Engineer: The target is phosphoribosylpyrophosphate synthetase from Bacteroidota, possibly just one domain of it: MTLNGYDTLVEASNDLRKRGFTARYELKGNKLENIETHKTYQPEDLQIVEYHRFEGKSNPADSAIIFALEMIGEEEKGTVIMNYSSEVNMDLFAFMDKVRIKPSVSD

The starting design is a 91-residue minibinder: GEEEALEVIKEAFMKVMEEFERGIEGSGNAEELEKKIEVAIEALEEELEKVKEELEKVEDPREKLRLAMMIVILRDLIHFFRKRLEEVRSQ

Co-folded model of the target and the binder:
Amino acid sequence: MTLNGYDTLVEASNDLRKRGFTARYELKGNKLENIETHKTYQPEDLQIVEYHRFEGKSNPADSAIIFALEMIGEEEKGTVIMNYSSEVNMDLFAFMDKVRIKPSVSD
Amino acid sequence: GEEEALEVIKEAFMKVMEEFERGIEGSGNAEELEKKIEVAIEALEEELEKVKEELEKVEDPREKLRLAMMIVILRDLIHFFRKRLEEVRSQ
Repeated sequence: MTLNGYDTLVEASNDLRKRGFTARYELKGNKLENIETHKTYQPEDLQIVEYHRFEGKSNPADSAIIFALEMIGEEEKGTVIMNYSSEVNMDLFAFMDKVRIKPSVSD
Repeated sequence: GEEEALEVIKEAFMKVMEEFERGIEGSGNAEELEKKIEVAIEALEEELEKVKEELEKVEDPREKLRLAMMIVILRDLIHFFRKRLEEVRSQ
């Protein structure tokens, strides 16, 4: 599930986009928003397909997690990034903790 | 377990931020503020190491995700306080 086949956040983001995870999401209030369409989602609308954690080598501020998300019942797929620059990290934690993890991906 | 640890981190952060704000208003106490920031960083670094160790042991996907997210939050807080420490030390 935690796949570390990527060396950097940028590499992971680019590859996930090529694999069809093209929507980009940000937390707005207590809902996840597609920043291009402005459509919003609750945790139960989504599932985590995979996620990748990165630790900065020389700068602790480079820590991040990128989540690959699928919409339940729709074809939309995308990503959300949790990093040090997000002032909503505690709210994003609470949101993502409620999102279902796709069962077969943890391998 | 992890839910309790997260709440403890939230409470500690809020308390440290309240003291940090009081320390800034009392700017003549730069040495006292520096020490408070150092203590906060040490506590957060100890918690970060505990979470990292637990992450290596945990196999449950939900618990593993919670620990991974806690690492990001802890590093964010440590970064915040390290920047403040640099500001205080350079005065």

How does it sit?

Analyst: All structures and outcomes here are computed, not measured. The binder engages mainly through helix 3. Its Leu65, Met69, Val72 and Ile73 cover a hydrophobic patch including target Ile65, Phe67, Met82 and Phe93. Binder Arg62 and Arg66 form salt bridges with target Asp97, and binder Arg75 pairs with target Glu55.

Engineer: What happens with binder mutations Leu55→Trp, Arg62→Phe and His79→Tyr?

Analyst: They are predicted to destabilize the complex severely, and no reliable pose emerges. Phenylalanine cannot reproduce arginine's hydrogen bonds to the backbone of target Met96, Asp97 and Val99, though the other mutations may contribute.

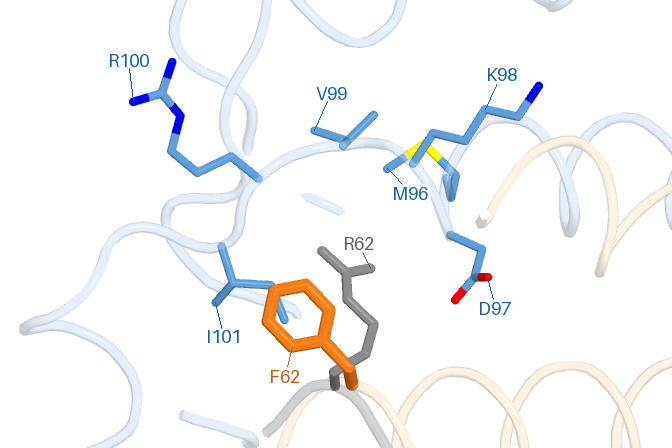
Arg62→Phe overlaid on the earlier pose near target Met96 through Ile101, with the old side chain gray, the new orange and target residues blue. In every panel, a dashed line is a polar contact in that particular model; a bond that most other predictions lack is treated as absent in the text.

Engineer: And Pro61→Asn, Arg62→Asn and Arg82→Ala?

Analyst: This mutant is far inferior by the score. Binder Asn62 loses the backbone hydrogen bonds and salt bridge, merely grazing target Ile101. That is the likeliest cause, since binder Pro61 and Arg82 make little contact to begin with.

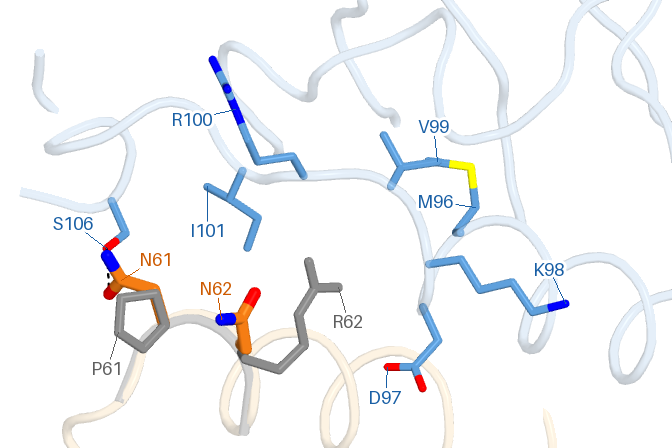
Arg62→Asn and Pro61→Asn near target Met96, Asp97, Val99 and Ile101.

Engineer: What about Pro61→Met, Met69→Leu and Asp76→Tyr?

Analyst: They are predicted to diminish binding sharply, with no dependable placement. Binder Met69 normally nestles among target Ile65, Phe67, Met82, Phe93 and Met96. Branched leucine may fit poorly there, or the new tyrosine may crowd target Tyr84.

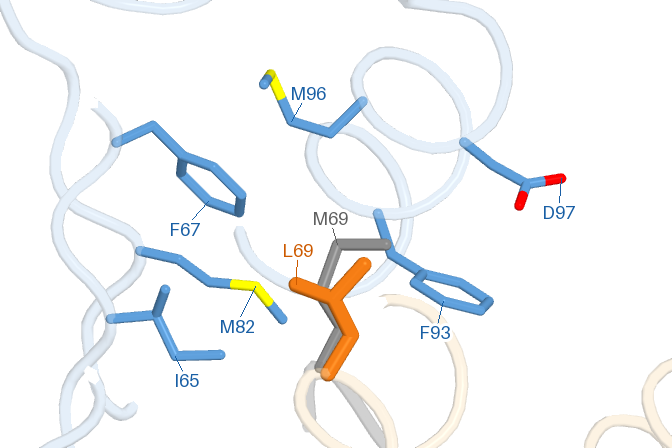
Met69→Leu among target Ile65, Phe67, Met82, Phe93 and Met96.

Engineer: Val72→Ile with Ile73→Val?

Analyst: The score is essentially unchanged, so the start remains the working design. Binder Ile72 adds target Ser63, while the smaller valine trades target Met82 and Phe93 for Asn89. Gains and losses may cancel.

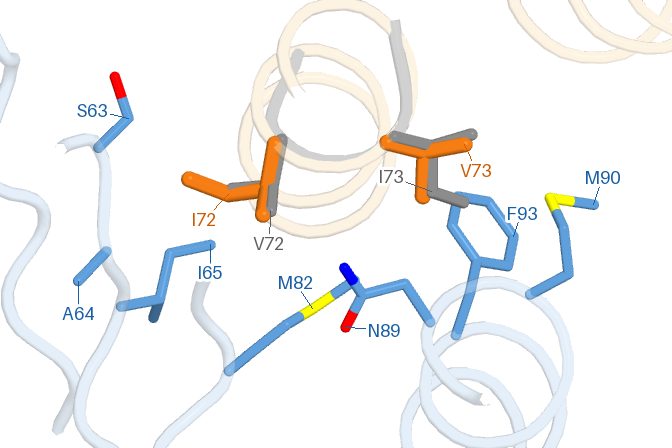
Val72→Ile and Ile73→Val near target Ser63, Met82, Asn89 and Phe93.

Engineer: How about Arg66→Leu, Ala68→Asn and Phe80→Leu?

Analyst: These are predicted to stabilize the complex, and all enter the working design. Binder Asn68 hydrogen-bonds to target strand residues Tyr51 and Arg53, which alanine only brushes. Binder Leu80 reaches target Tyr84, and helix 1 gains contacts with target Met90 and Phe93. Together these seem to outweigh the salt bridges to target Asp97 lost at binder positions 62 and 66.

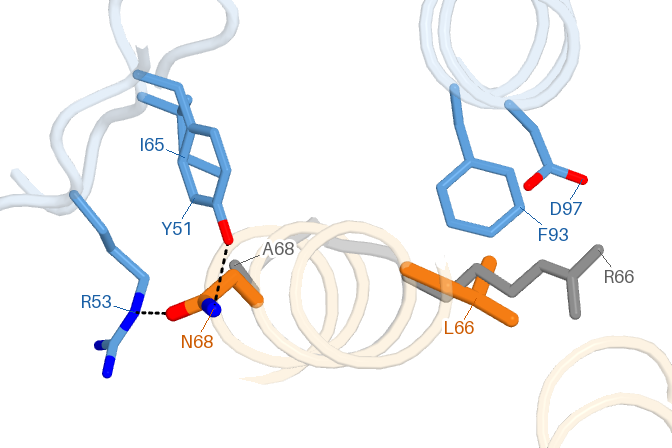
Ala68→Asn and Arg66→Leu with target Tyr51, Arg53, Phe93 and Asp97.

Engineer: From there, Lys64→Leu, Asn68→Arg and Leu80→Pro?

Analyst: The mutant is far inferior by the score and has no trustworthy pose. Proline probably disrupts helix 3, and the new arginine would put positive charge beside target Arg53.

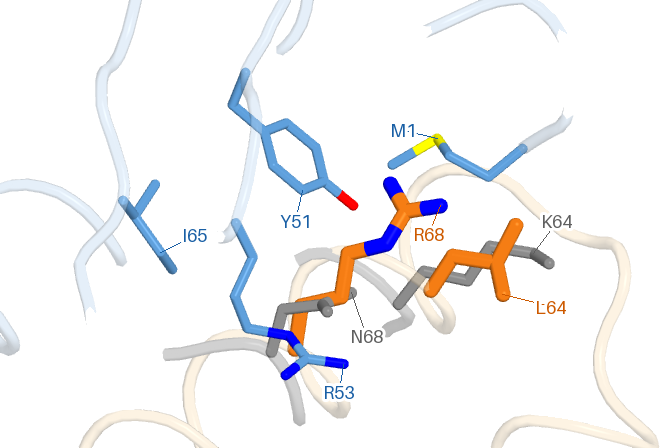
Asn68→Arg and Lys64→Leu overlaid on the earlier pose near target Tyr51 and Arg53.

Engineer: Met14→Val, Lys64→Asn and Leu65→His?

Analyst: They are predicted to destabilize the complex greatly, leaving its arrangement uncertain. Binder Leu65 ordinarily rests against target Tyr51, Phe67 and Ile101, a greasy site that may disfavor polar histidine. Valine may also fall short of target Met90.

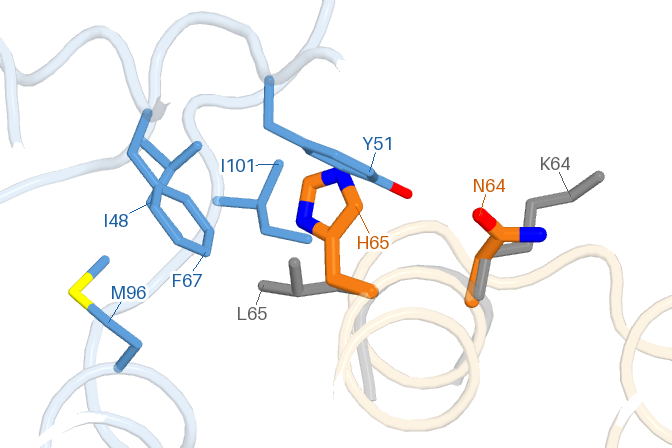
Leu65→His and Lys64→Asn overlaid on the earlier pose near target Tyr51, Phe67 and Ile101.

Engineer: What do Met14→Arg, Asn68→Tyr and Arg75→Tyr do?

Analyst: They are predicted to diminish binding. Binder Arg14 loses target Met90, and binder Tyr68 hydrogen-bonds to target Asn4 instead of Tyr51 and Arg53. At position 75, the binder's salt bridge to target Glu55 becomes a hydrogen bond. Any of these could matter.

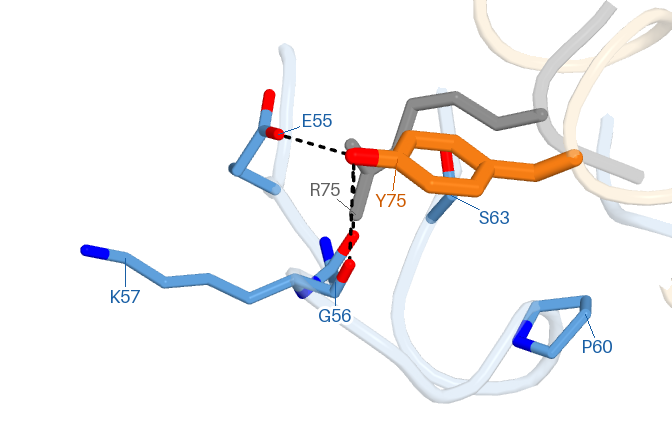
Arg75→Tyr near target Glu55, Pro60 and Ser63.

Engineer: And Leu65→His, Val72→Trp and His79→Tyr?

Analyst: By the score this is far inferior, and no credible pose appears. Binder Val72 lies against target Arg53, Ala64 and Ile65, where tryptophan may lack room. The other two mutations also occur in earlier poor mutants, so the cause is unresolved.

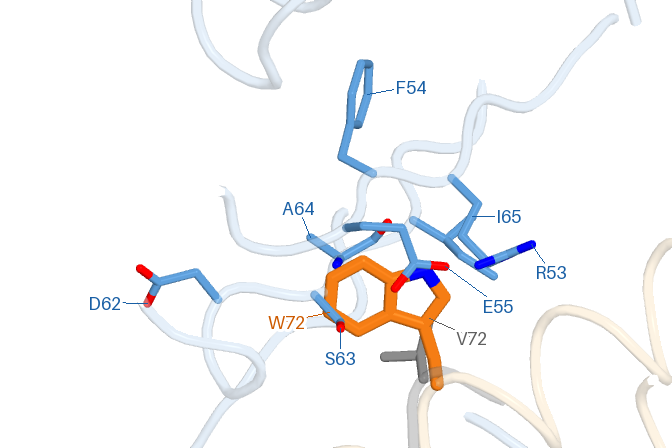
Val72→Trp overlaid on the earlier pose near target Arg53, Ala64 and Ile65.

Engineer: Met14→Ser, Arg62→Glu and Leu65→Val?

Analyst: This set is predicted to destabilize the complex. Binder Val65 keeps leucine's hydrophobic neighbors, but its backbone bond to target Tyr51 disappears. Serine loses target Met90, and glutamate cannot donate the hydrogen bonds that arginine offers the target backbone.

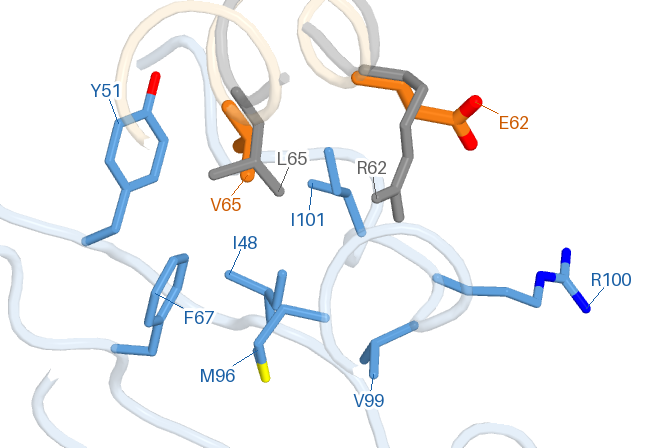
Leu65→Val and Arg62→Glu near target Tyr51, Phe67, Met96 and Ile101.

Engineer: What about Met17→Ala, Asn68→Ala and Arg75→His?

Analyst: That mutant is inferior by the score. Binder Ala17 still touches target Met90, so the likelier costs are the hydrogen bonds lost to target Tyr51 and Arg53, and histidine offering target Glu55 a hydrogen bond without a salt bridge.

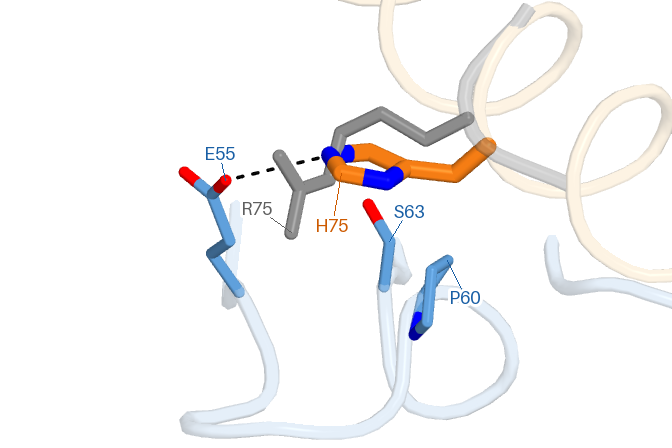
Arg75→His near target Glu55, Pro60 and Ser63.

Engineer: Asn68→Gln, Arg75→Gln and Asp76→Leu?

Analyst: These are predicted to boost binding, and the mutant becomes the working design. Where aspartate meets only target Tyr84, leucine also reaches target Ala61, Ser63 and Asn83, plausibly filling space without burying a charge. Both glutamines keep polar links to their predecessors' partners, so position 75 apparently can do without a positive charge. No mutation can take sole credit.

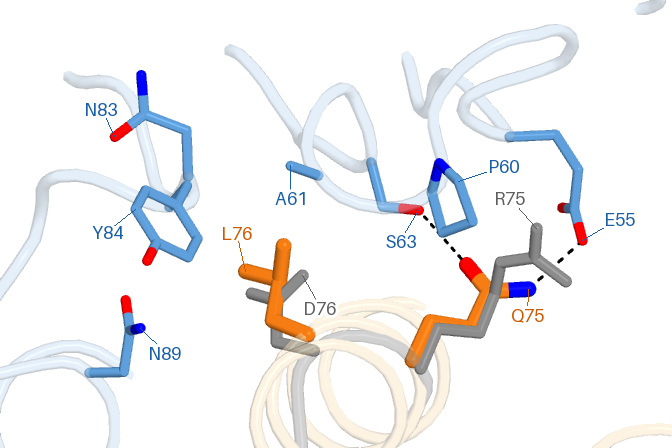
Asp76→Leu and Arg75→Gln with target Glu55, Ala61, Ser63, Asn83 and Tyr84.

Engineer: In helix 1, Ala5→Arg and Leu6→Phe?

Analyst: The pair is superior by the score and joins the working design. Neither position steadily touches the target before or after, so direct contacts do not explain it. Elsewhere, binder Leu65 regains a backbone hydrogen bond to target Tyr51, while binder Gln68 loses its bond to that residue.

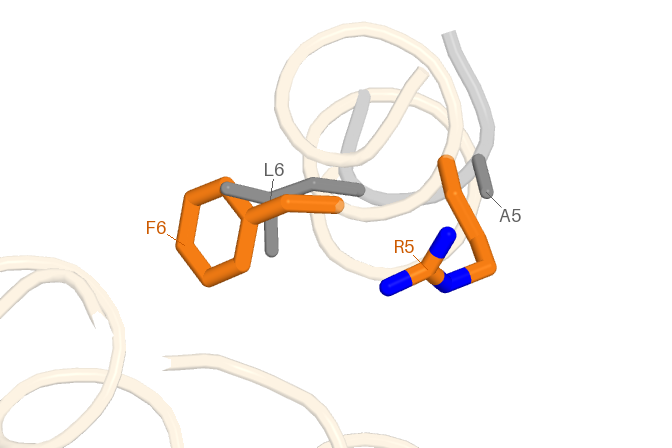
Ala5→Arg and Leu6→Phe, with no target residue close enough to draw.

Engineer: Pro61→Glu with Gln68→Asn?

Analyst: Predicted binding stays about level, and the working design is retained. Either amide hydrogen-bonds to target Arg53 and lies against target Tyr51, while binder position 61 remains peripheral.

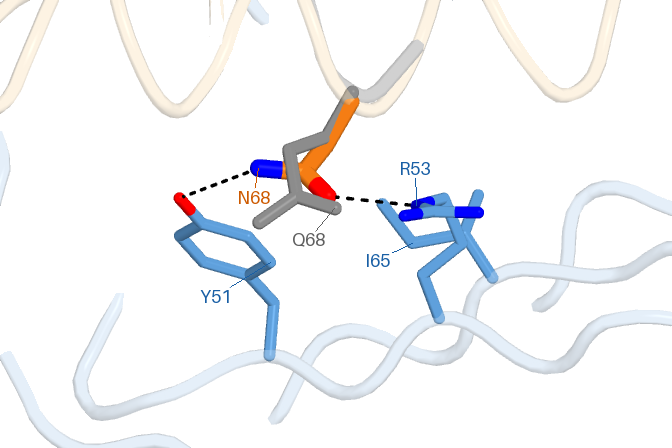
Gln68→Asn near target Tyr51, Arg53 and Ile65.

Engineer: How do Leu65→Tyr and Gln68→Glu fare?

Analyst: They are predicted to diminish binding greatly. Glutamate gains a salt bridge to target Arg53, but tyrosine loses target Phe67, the binder shifts, and its Arg62 no longer bonds to target Met96. The ring may be too bulky for leucine's site.

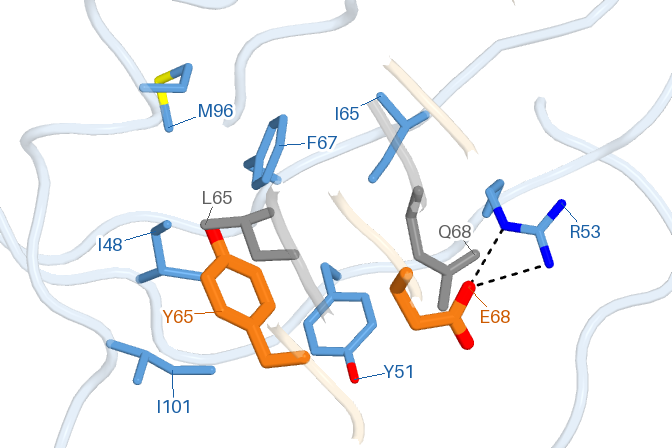
Leu65→Tyr and Gln68→Glu near target Tyr51, Arg53, Phe67 and Ile101.

Engineer: And Met14→Glu with Gln75→Glu?

Analyst: They are predicted to destabilize the complex strongly. Binder Glu75 sits near target Glu55, suggesting repulsion. Meanwhile, binder positions 14 and 17 both lose target Met90, perhaps because glutamate suits that nonpolar surface poorly.

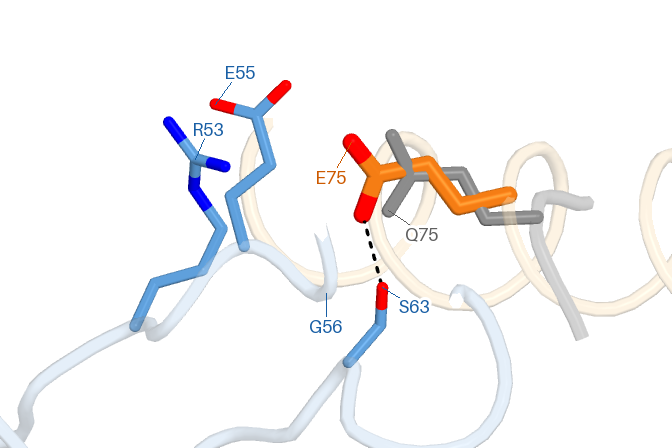
Gln75→Glu near target Arg53, Glu55 and Ser63.

Engineer: Which design comes out best overall?

Analyst: The working design carrying Ala5→Arg, Leu6→Phe, Arg66→Leu, Ala68→Gln, Arg75→Gln, Asp76→Leu and Phe80→Leu. It is far superior to the start by the score, with a confidently predicted interface: GEEERFEVIKEAFMKVMEEFERGIEGSGNAEELEKKIEVAIEALEEELEKVKEELEKVEDPREKLLLQMMIVILQLLIHLFRKRLEEVRSQ

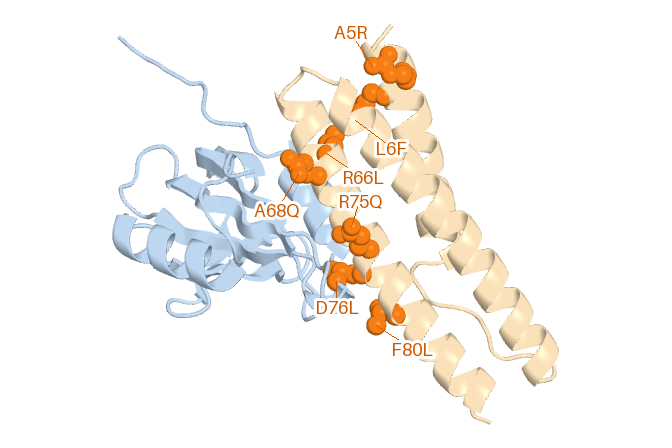
The whole final complex, with the target pale blue, the binder pale orange and side chains that differ from the start as orange spheres.

Engineer: So what does this target want from a binder?

Analyst: The predictions favor a hydrophobic face on helix 3. Binder Leu65, Leu66, Met69, Val72 and Ile73 cover the patch around target Phe67, Met82 and Phe93, and binder Leu76 extends that face to target Tyr84. From helix 1, binder Phe13, Met14 and Met17 cover target Met90.

Around that core they favor hydrogen-bond donors: arginine at binder position 62 for the target backbone, asparagine or glutamine at 68 for target Arg53, and glutamine or arginine at 75 for target Glu55 and Ser63.

They disfavor replacing binder Arg62 or Met14, placing rings at 65 or 72, putting proline at 80, and bringing negative charge near target Glu55. Every mutant combines mutations, so each of these preferences remains an inference.